A lysine stands on a helix of the ATP synthase epsilon chain from Candidatus Curtissbacteria, offering a binder both a positive charge and a long hydrocarbon stem. Around it, the site combines largely hydrophobic helical surface with loops and strands bearing threonines, prolines and glutamates. The binder is a nanobody, and both chains are numbered sequentially, without an antibody numbering scheme.

Target sequence: MALHLQIITPEKIVFDDEVEQVGLPTTTGQITILEKHADLVTQIEPGEIFLEKNHRVARVAAGFGFARVGKDSVKVLVDLATPEEEIEEKKIEEAKRQAEEAIKQKHALSEEEYATAAANLQKALVQLKIKRRHRRV

Starting nanobody: EVQLVESGGGLVQPGGSLRLSCAASGYNFGFYSPGWYRQAPGKGREFVAAISSGGSTKYADSVKGRFTISRDNSKNTVYLQMNSLRAEDTAVYYCAASLLSYDDPDYWGQGTQVTVSS

This is the structural model for those sequences.
Amino acid sequence: MALHLQIITPEKIVFDDEVEQVGLPTTTGQITILEKHADLVTQIEPGEIFLEKNHRVARVAAGFGFARVGKDSVKVLVDLATPEEEIEEKKIEEAKRQAEEAIKQKHALSEEEYATAAANLQKALVQLKIKRRHRRV
Amino acid sequence: EVQLVESGGGLVQPGGSLRLSCAASGYNFGFYSPGWYRQAPGKGREFVAAISSGGSTKYADSVKGRFTISRDNSKNTVYLQMNSLRAEDTAVYYCAASLLSYDDPDYWGQGTQVTVSS
Repeated sequence: MALHLQIITPEKIVFDDEVEQVGLPTTTGQITILEKHADLVTQIEPGEIFLEKNHRVARVAAGFGFARVGKDSVKVLVDLATPEEEIEEKKIEEAKRQAEEAIKQKHALSEEEYATAAANLQKALVQLKIKRRHRRV
Repeated sequence: EVQLVESGGGLVQPGGSLRLSCAASGYNFGFYSPGWYRQAPGKGREFVAAISSGGSTKYADSVKGRFTISRDNSKNTVYLQMNSLRAEDTAVYYCAASLLSYDDPDYWGQGTQVTVSS
């Protein structure tokens, strides 16, 4: 019943299976894809990928990238994709601290260096929020 | 650290208009999607409107067609234009900023009172 979802980073394929639905964090907001969705290419910003497989929900922290949506498939290409259960909170707190420290050096940074630090901070904040979830089902 | 300060509330007649402003600060405000929420006396806080980083808008059914959320990135300010106001719109209106979803905001403003009364 199904939508074929691939979540891919430069290092590996993080998810490659059939799902009932997938939620994507796009620049136009969180969108939900079911089978028969119209074709779409969209930009992904750091946020939560939500997927439902076998009536169970899983969450993946996503970085920047894009997704291609077809009738029966979704391909997500992002620079970060970490399943919630693999997020190591202490490591991400350190990554957050390092990005914040880099941003404090803003007047010493090129625009490119500042953008990189800001991107890293945003990805860290997303991972921490996903790990620390407030949801109740 | 994101800080949000609302303004523009007040007393207005039914059918009237008000424009709320939310001044945002913090170098990382751009990571968040701003929105407006309200809390009427004796009720829980409810979602009113949100705007995504790409400019897409969402509204509660009770305000669609009457309220418009917008943003001015040059001023780091978010607006809620409220037209055709009704007594049931009376509430404290809060600006909020959400990293992941608008039903779970991360930062809140102090609120601004809107009263719609004859």

All structures here are computed, and so are the effects on binding, which no experiment has checked.

## Asparagine at 31

What happens with asparagine in place of Phe31, in the binder's CDR1 loop?

Prediction: The variant ranks far worse than the start. The phenyl ring lies against target Ala118, Leu121, Gln122 and Leu125, whereas with asparagine the nanobody has no reliable placement. A small polar amide is probably a poor cover for this mostly hydrophobic patch.

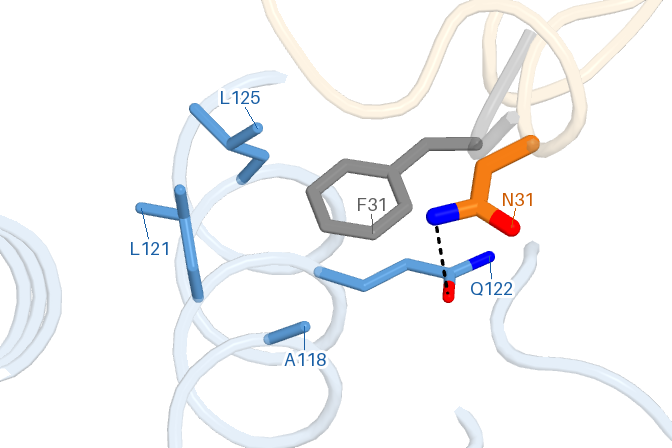
Asparagine (orange) in place of Phe31 (gray), with target Ala118, Leu121, Gln122 and Leu125 in blue. Each close-up shows one of several predicted models, with close polar atoms joined by dashes; the text counts only contacts that most of the models share.

## Glutamine at 106

How does glutamine in place of Asp106, in the binder's CDR3, fare?

Prediction: This edit is expected to hurt greatly. Aspartate rests against target Lys129 and forms a salt bridge with it. Glutamine can make hydrogen bonds but carries no charge, which may be why the modelled complex becomes uncertain.

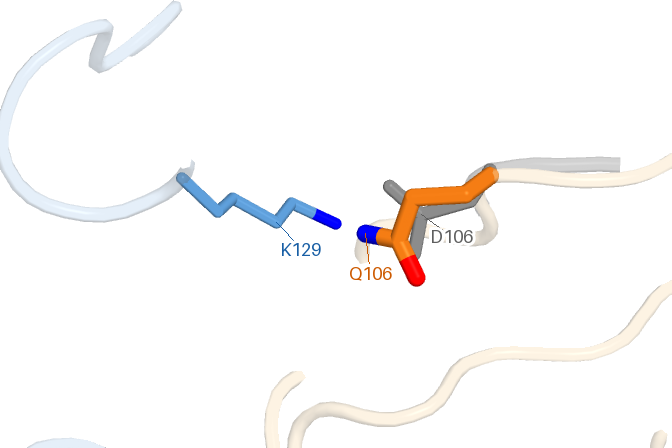
Glutamine in place of Asp106, overlaid on the earlier pose beside target Lys129.

## Alanine at 106

And what about alanine in place of Asp106?

Prediction: It too ranks far worse. Alanine cannot pair with the charge of target Lys129, and no dependable binding arrangement emerges. Two neutral replacements, one longer and one shorter, suggest that the negative charge is what counts.

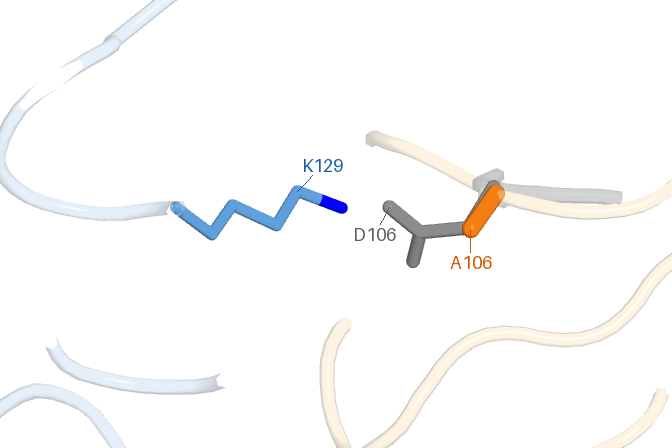
Alanine in place of Asp106, overlaid on the earlier pose beside target Lys129.

## Threonine at 28

What does threonine in place of Asn28 do in the binder's CDR1?

Prediction: The variant ranks better and becomes the best design so far. Asparagine only grazes target Leu125, while threonine settles against target Leu121. Its methyl group plausibly suits a leucine surface better than an amide does.

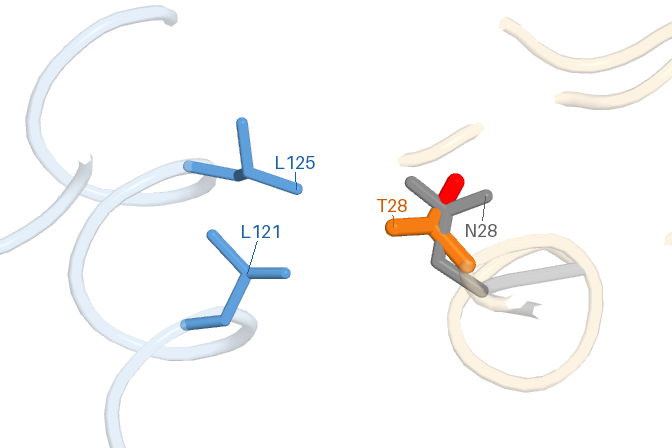
Threonine in place of Asn28, with target Leu121 and Leu125.

## Arginine at 56

With that threonine carried forward, does arginine in place of Ser56, in the binder's CDR2, help or hurt?

Prediction: It is expected to hurt. Either residue touches target Thr28, but with arginine present, binder Ser52 loses both its hydrogen bond to the target Thr27 backbone and its contact with target Thr28. The larger side chain seems to disturb its neighbor's fit.

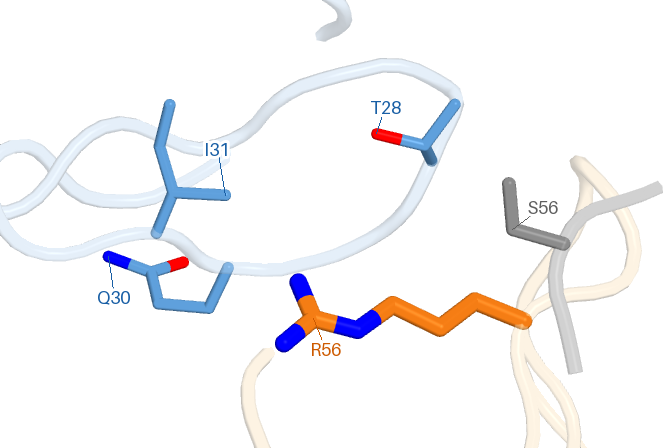
Arginine in place of Ser56, with target Thr28, Gln30 and Ile31.

## Glycine at 31

How does the binder respond to glycine in place of Phe31?

Prediction: The edit is predicted to be strongly deleterious. No side chain remains to cover the target helix from Ala118 to Leu125, and the binder's position becomes uncertain. Lost hydrophobic packing is the likely cause, perhaps compounded by a more flexible loop.

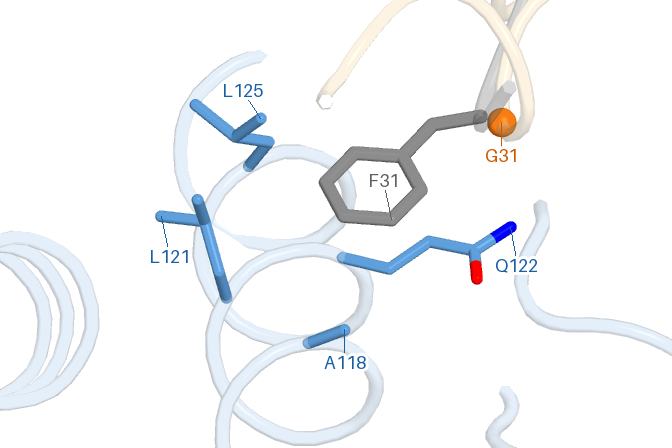
Glycine in place of Phe31, overlaid on the earlier pose with target Ala118, Leu121, Gln122 and Leu125.

## Isoleucine at 31

What if the replacement is hydrophobic, with isoleucine in place of Phe31?

Prediction: This variant ranks far worse than the best design so far. The ring's packing on the target helix gives way to a complex that cannot be modelled with confidence. Hydrophobicity alone appears insufficient, since a side chain branched close to the backbone cannot copy a broad, flat ring.

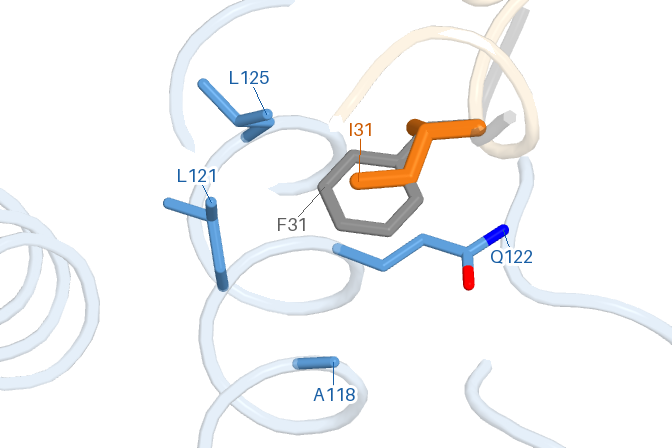
Isoleucine in place of Phe31, with target Ala118, Leu121, Gln122 and Leu125.

## Histidine at 53

What comes of histidine in place of Ser53, in the binder's CDR2?

Prediction: The edit is predicted to be beneficial, and it is kept. Serine hydrogen bonds to target Glu45, and histidine preserves that bond while also lying against the glutamate. The gain probably comes from adding contact surface without giving up the polar interaction.

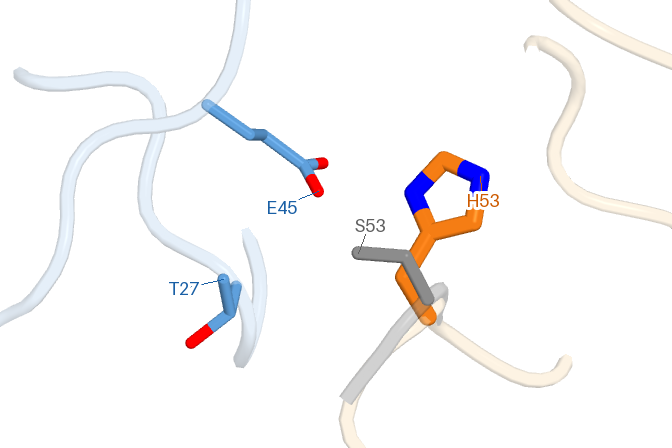
Histidine in place of Ser53, with target Thr27 and Glu45.

## Glycine at 101

How does glycine in place of Ser101, in the binder's CDR3, compare?

Prediction: It ranks about the same, so serine stays. Serine only brushes target Arg133, and glycine makes no lasting contact. There is apparently little to lose by removing this hydroxyl.

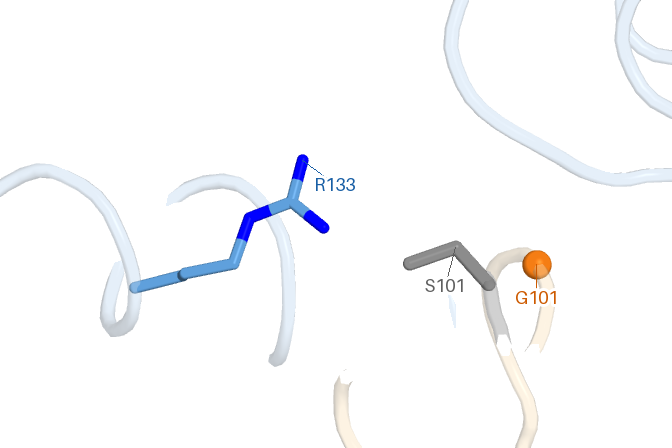
Glycine in place of Ser101, with target Arg133.

## Arginine at 56, alongside His53

Now that the binder carries His53, what does arginine in place of Ser56 do?

Prediction: The variant ranks far worse. Serine sits against target Thr28, whereas arginine merely skims target Thr28, Gln30 and Ile31. Binder Ser52 again loses its contacts, and His53 stops packing against target Glu45. In both backgrounds, arginine seems to unsettle CDR2.

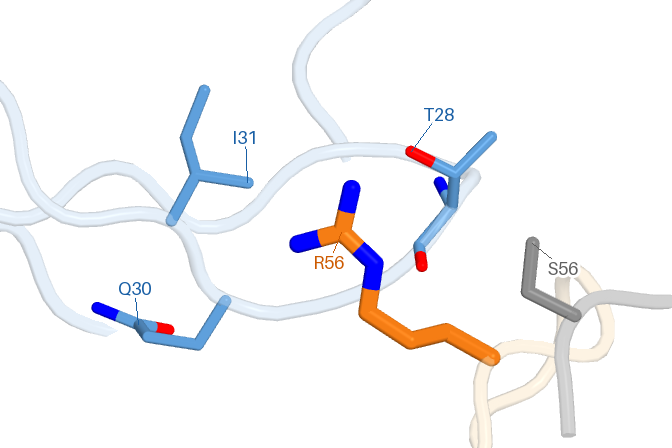
Arginine in place of Ser56, with target Thr28, Gln30 and Ile31.

## Leucine at 31

Where does a binder with leucine in place of Phe31 rank?

Prediction: It ranks far worse. Leucine reaches target Leu121 and Gln122 but misses Ala118 and Leu125. Binder Tyr27 also trades target Leu121 for Lys104, and His53 loses its packing against target Glu45. All the replacements tried here point to a need for the ring's full breadth.

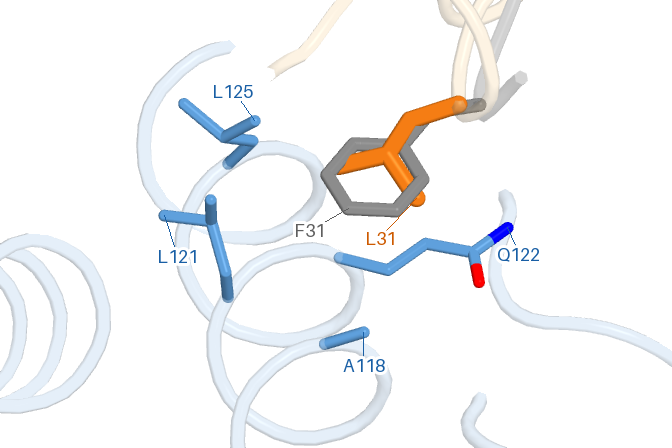
Leucine in place of Phe31, with target Ala118, Leu121, Gln122 and Leu125.

## Leucine at 52

What is the effect of leucine in place of Ser52, in the binder's CDR2?

Prediction: The edit is predicted to be deleterious. Serine hydrogen bonds to the target Thr27 backbone and touches target Thr28, while leucine makes only glancing contact with target Gly29. Binder His53 also loses its bond to Glu45, and Ser56 its contact with target Thr28. A bulky side chain with no hydroxyl probably fits poorly against this polar loop.

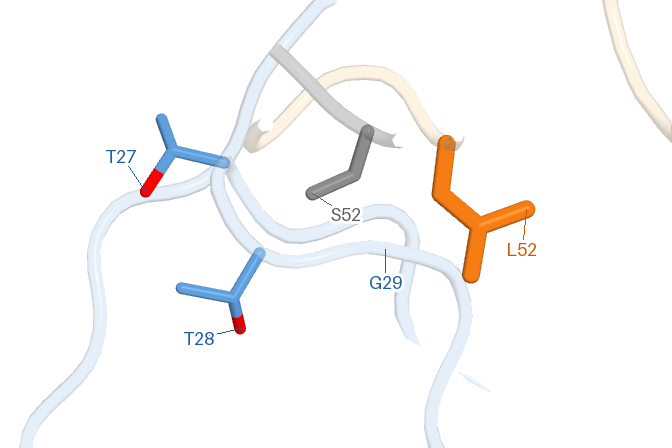
Leucine in place of Ser52, with target Thr27, Thr28 and Gly29.

## Valine at 101

Back in CDR3, how does valine in place of Ser101 fare?

Prediction: It is expected to help, and it joins the best design so far. Where serine hardly meets target Arg133, valine nestles against target Pro25 and Glu45, and its backbone hydrogen bonds to that of target Pro46.

The nanobody shifts as well. Binder Ser52 and Gly54 give up their bonds to target Thr27, and Ser52 leaves target Thr28. New hydrogen bonds link Ser52 and the His53 backbone to target Glu45, and the Phe31 backbone to target Gln122. The benefit may therefore reflect both valine's nonpolar packing and the rearranged interface.

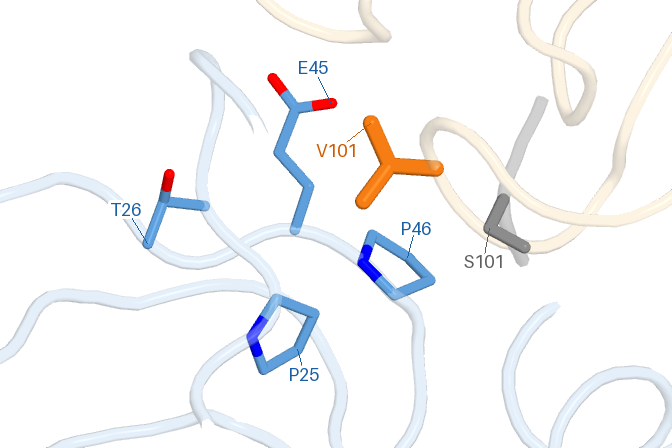
Valine in place of Ser101, with the old binder overlaid on the new pose and target Pro25, Thr26, Glu45 and Pro46 drawn.

## Methionine at 99

What follows from methionine in place of Leu99, in the binder's CDR3?

Prediction: The variant ranks worse. Leucine contacts target Leu125, Val126 and Lys129, and methionine retains only the first two. Leucine's branched end may fill the space beside the lysine's stem better than a slender, flexible chain can.

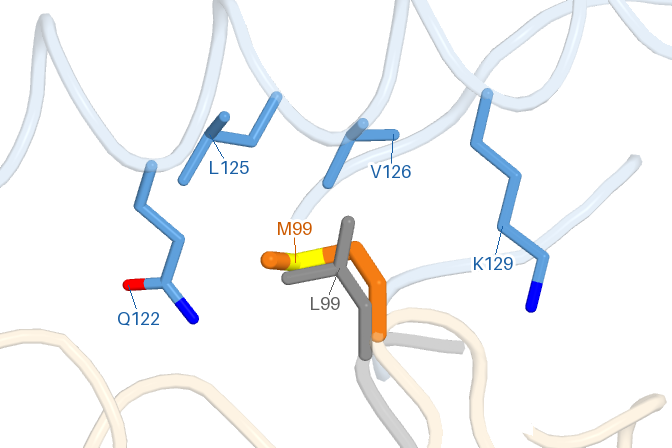
Methionine in place of Leu99, with target Gln122, Leu125, Val126 and Lys129.

## Threonine at 104

How does the binder do with threonine in place of Asp104, also in CDR3?

Prediction: The edit is predicted to be neutral and is not kept. Asp104 forms a salt bridge with target Lys129 in the starting design, but in the best design so far it bonds to that lysine only through its backbone. Threonine keeps this bond, which likely explains the tolerance.

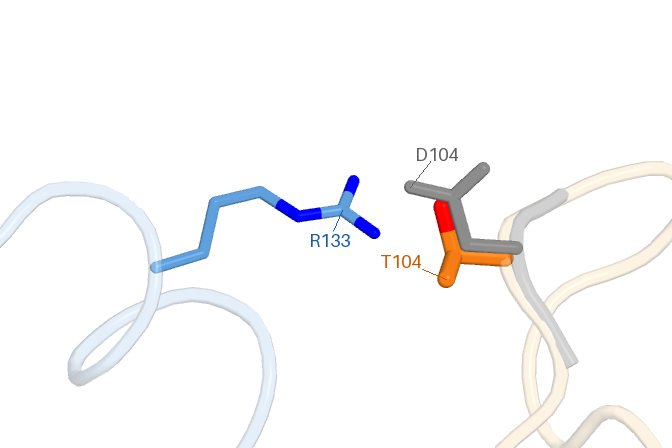
Threonine in place of Asp104, with target Arg133.

## Asparagine at 104

And asparagine in place of Asp104?

Prediction: This variant also ranks about the same, and aspartate remains. The backbone bond to target Lys129 persists. Binder Asp103 no longer sits near the like charge of target Glu48, yet that relief brings no evident gain.

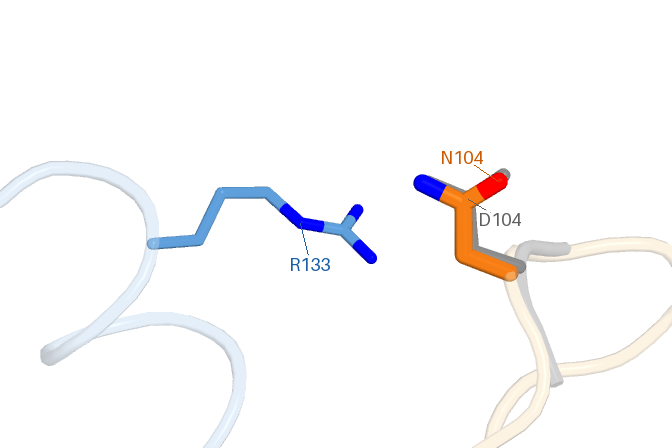
Asparagine in place of Asp104, with target Arg133.

## Isoleucine at 100

What happens with isoleucine in place of Leu100, in the binder's CDR3?

Prediction: The swap is expected to hurt. Isoleucine keeps leucine's contacts with target Pro46, Gly47, Lys129 and Ile130 but loses Val126. Binder His53 comes away from target Pro46, Val101 loses its Pro25 contact and its backbone bond to Pro46, and binder Glu1 approaches the like-charged target Glu100. Moving a branch by one carbon seems enough to disturb the surrounding fit.

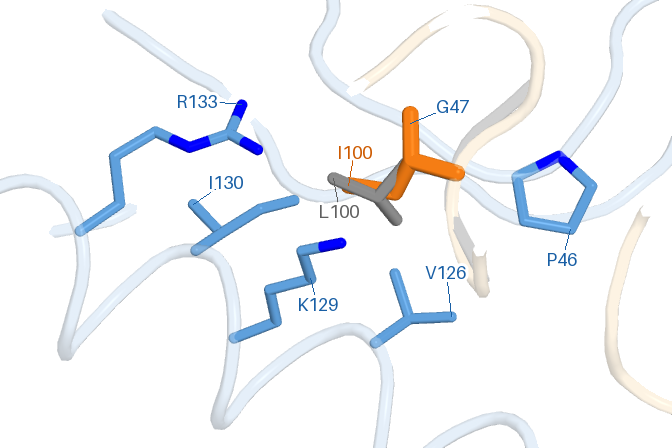
Isoleucine in place of Leu100, with target Pro46, Gly47, Val126, Lys129, Ile130 and Arg133.

## What the predictions favor

The best design overall has threonine in place of Asn28, histidine in place of Ser53 and valine in place of Ser101. It ranks far better than the start, and its interface is predicted with confidence.

Final nanobody: EVQLVESGGGLVQPGGSLRLSCAASGYTFGFYSPGWYRQAPGKGREFVAAISHGGSTKYADSVKGRFTISRDNSKNTVYLQMNSLRAEDTAVYYCAASLLVYDDPDYWGQGTQVTVSS

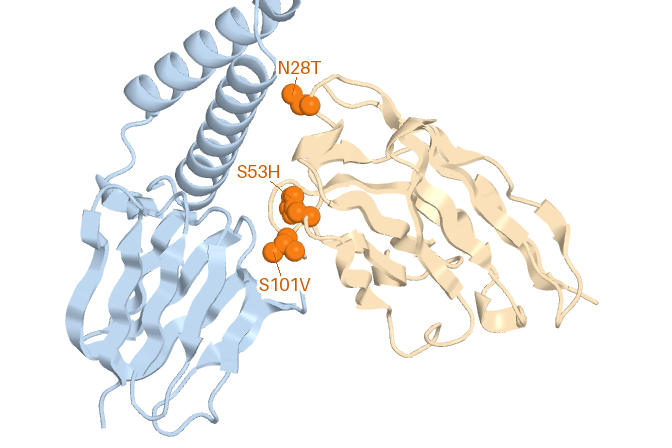
The whole final complex, with the target pale blue, the binder pale orange and the binder's edited Thr28, His53 and Val101 side chains as orange spheres.

On the target's helical surface, the predictions favor hydrophobic side chains of particular shapes: phenylalanine at binder position 31 to span Ala118 to Leu125, and leucines at 99 and 100 around target Val126 and Lys129. They also favor a negative charge at 106 to pair with that lysine, whereas position 104, bonding through its backbone, tolerates the neutral residues tried.

Added packing is favored where the starting contacts are light, with threonine at 28 against target Leu121, histidine at 53 against target Glu45, and valine at 101 beside target Pro25 and Pro46. Small, polar serines are preferred at 52 and 56. Predicted binding suffers from bulk at those two positions, from reshaping the CDR3 leucines, and especially from removing the ring at 31 or the charge at 106.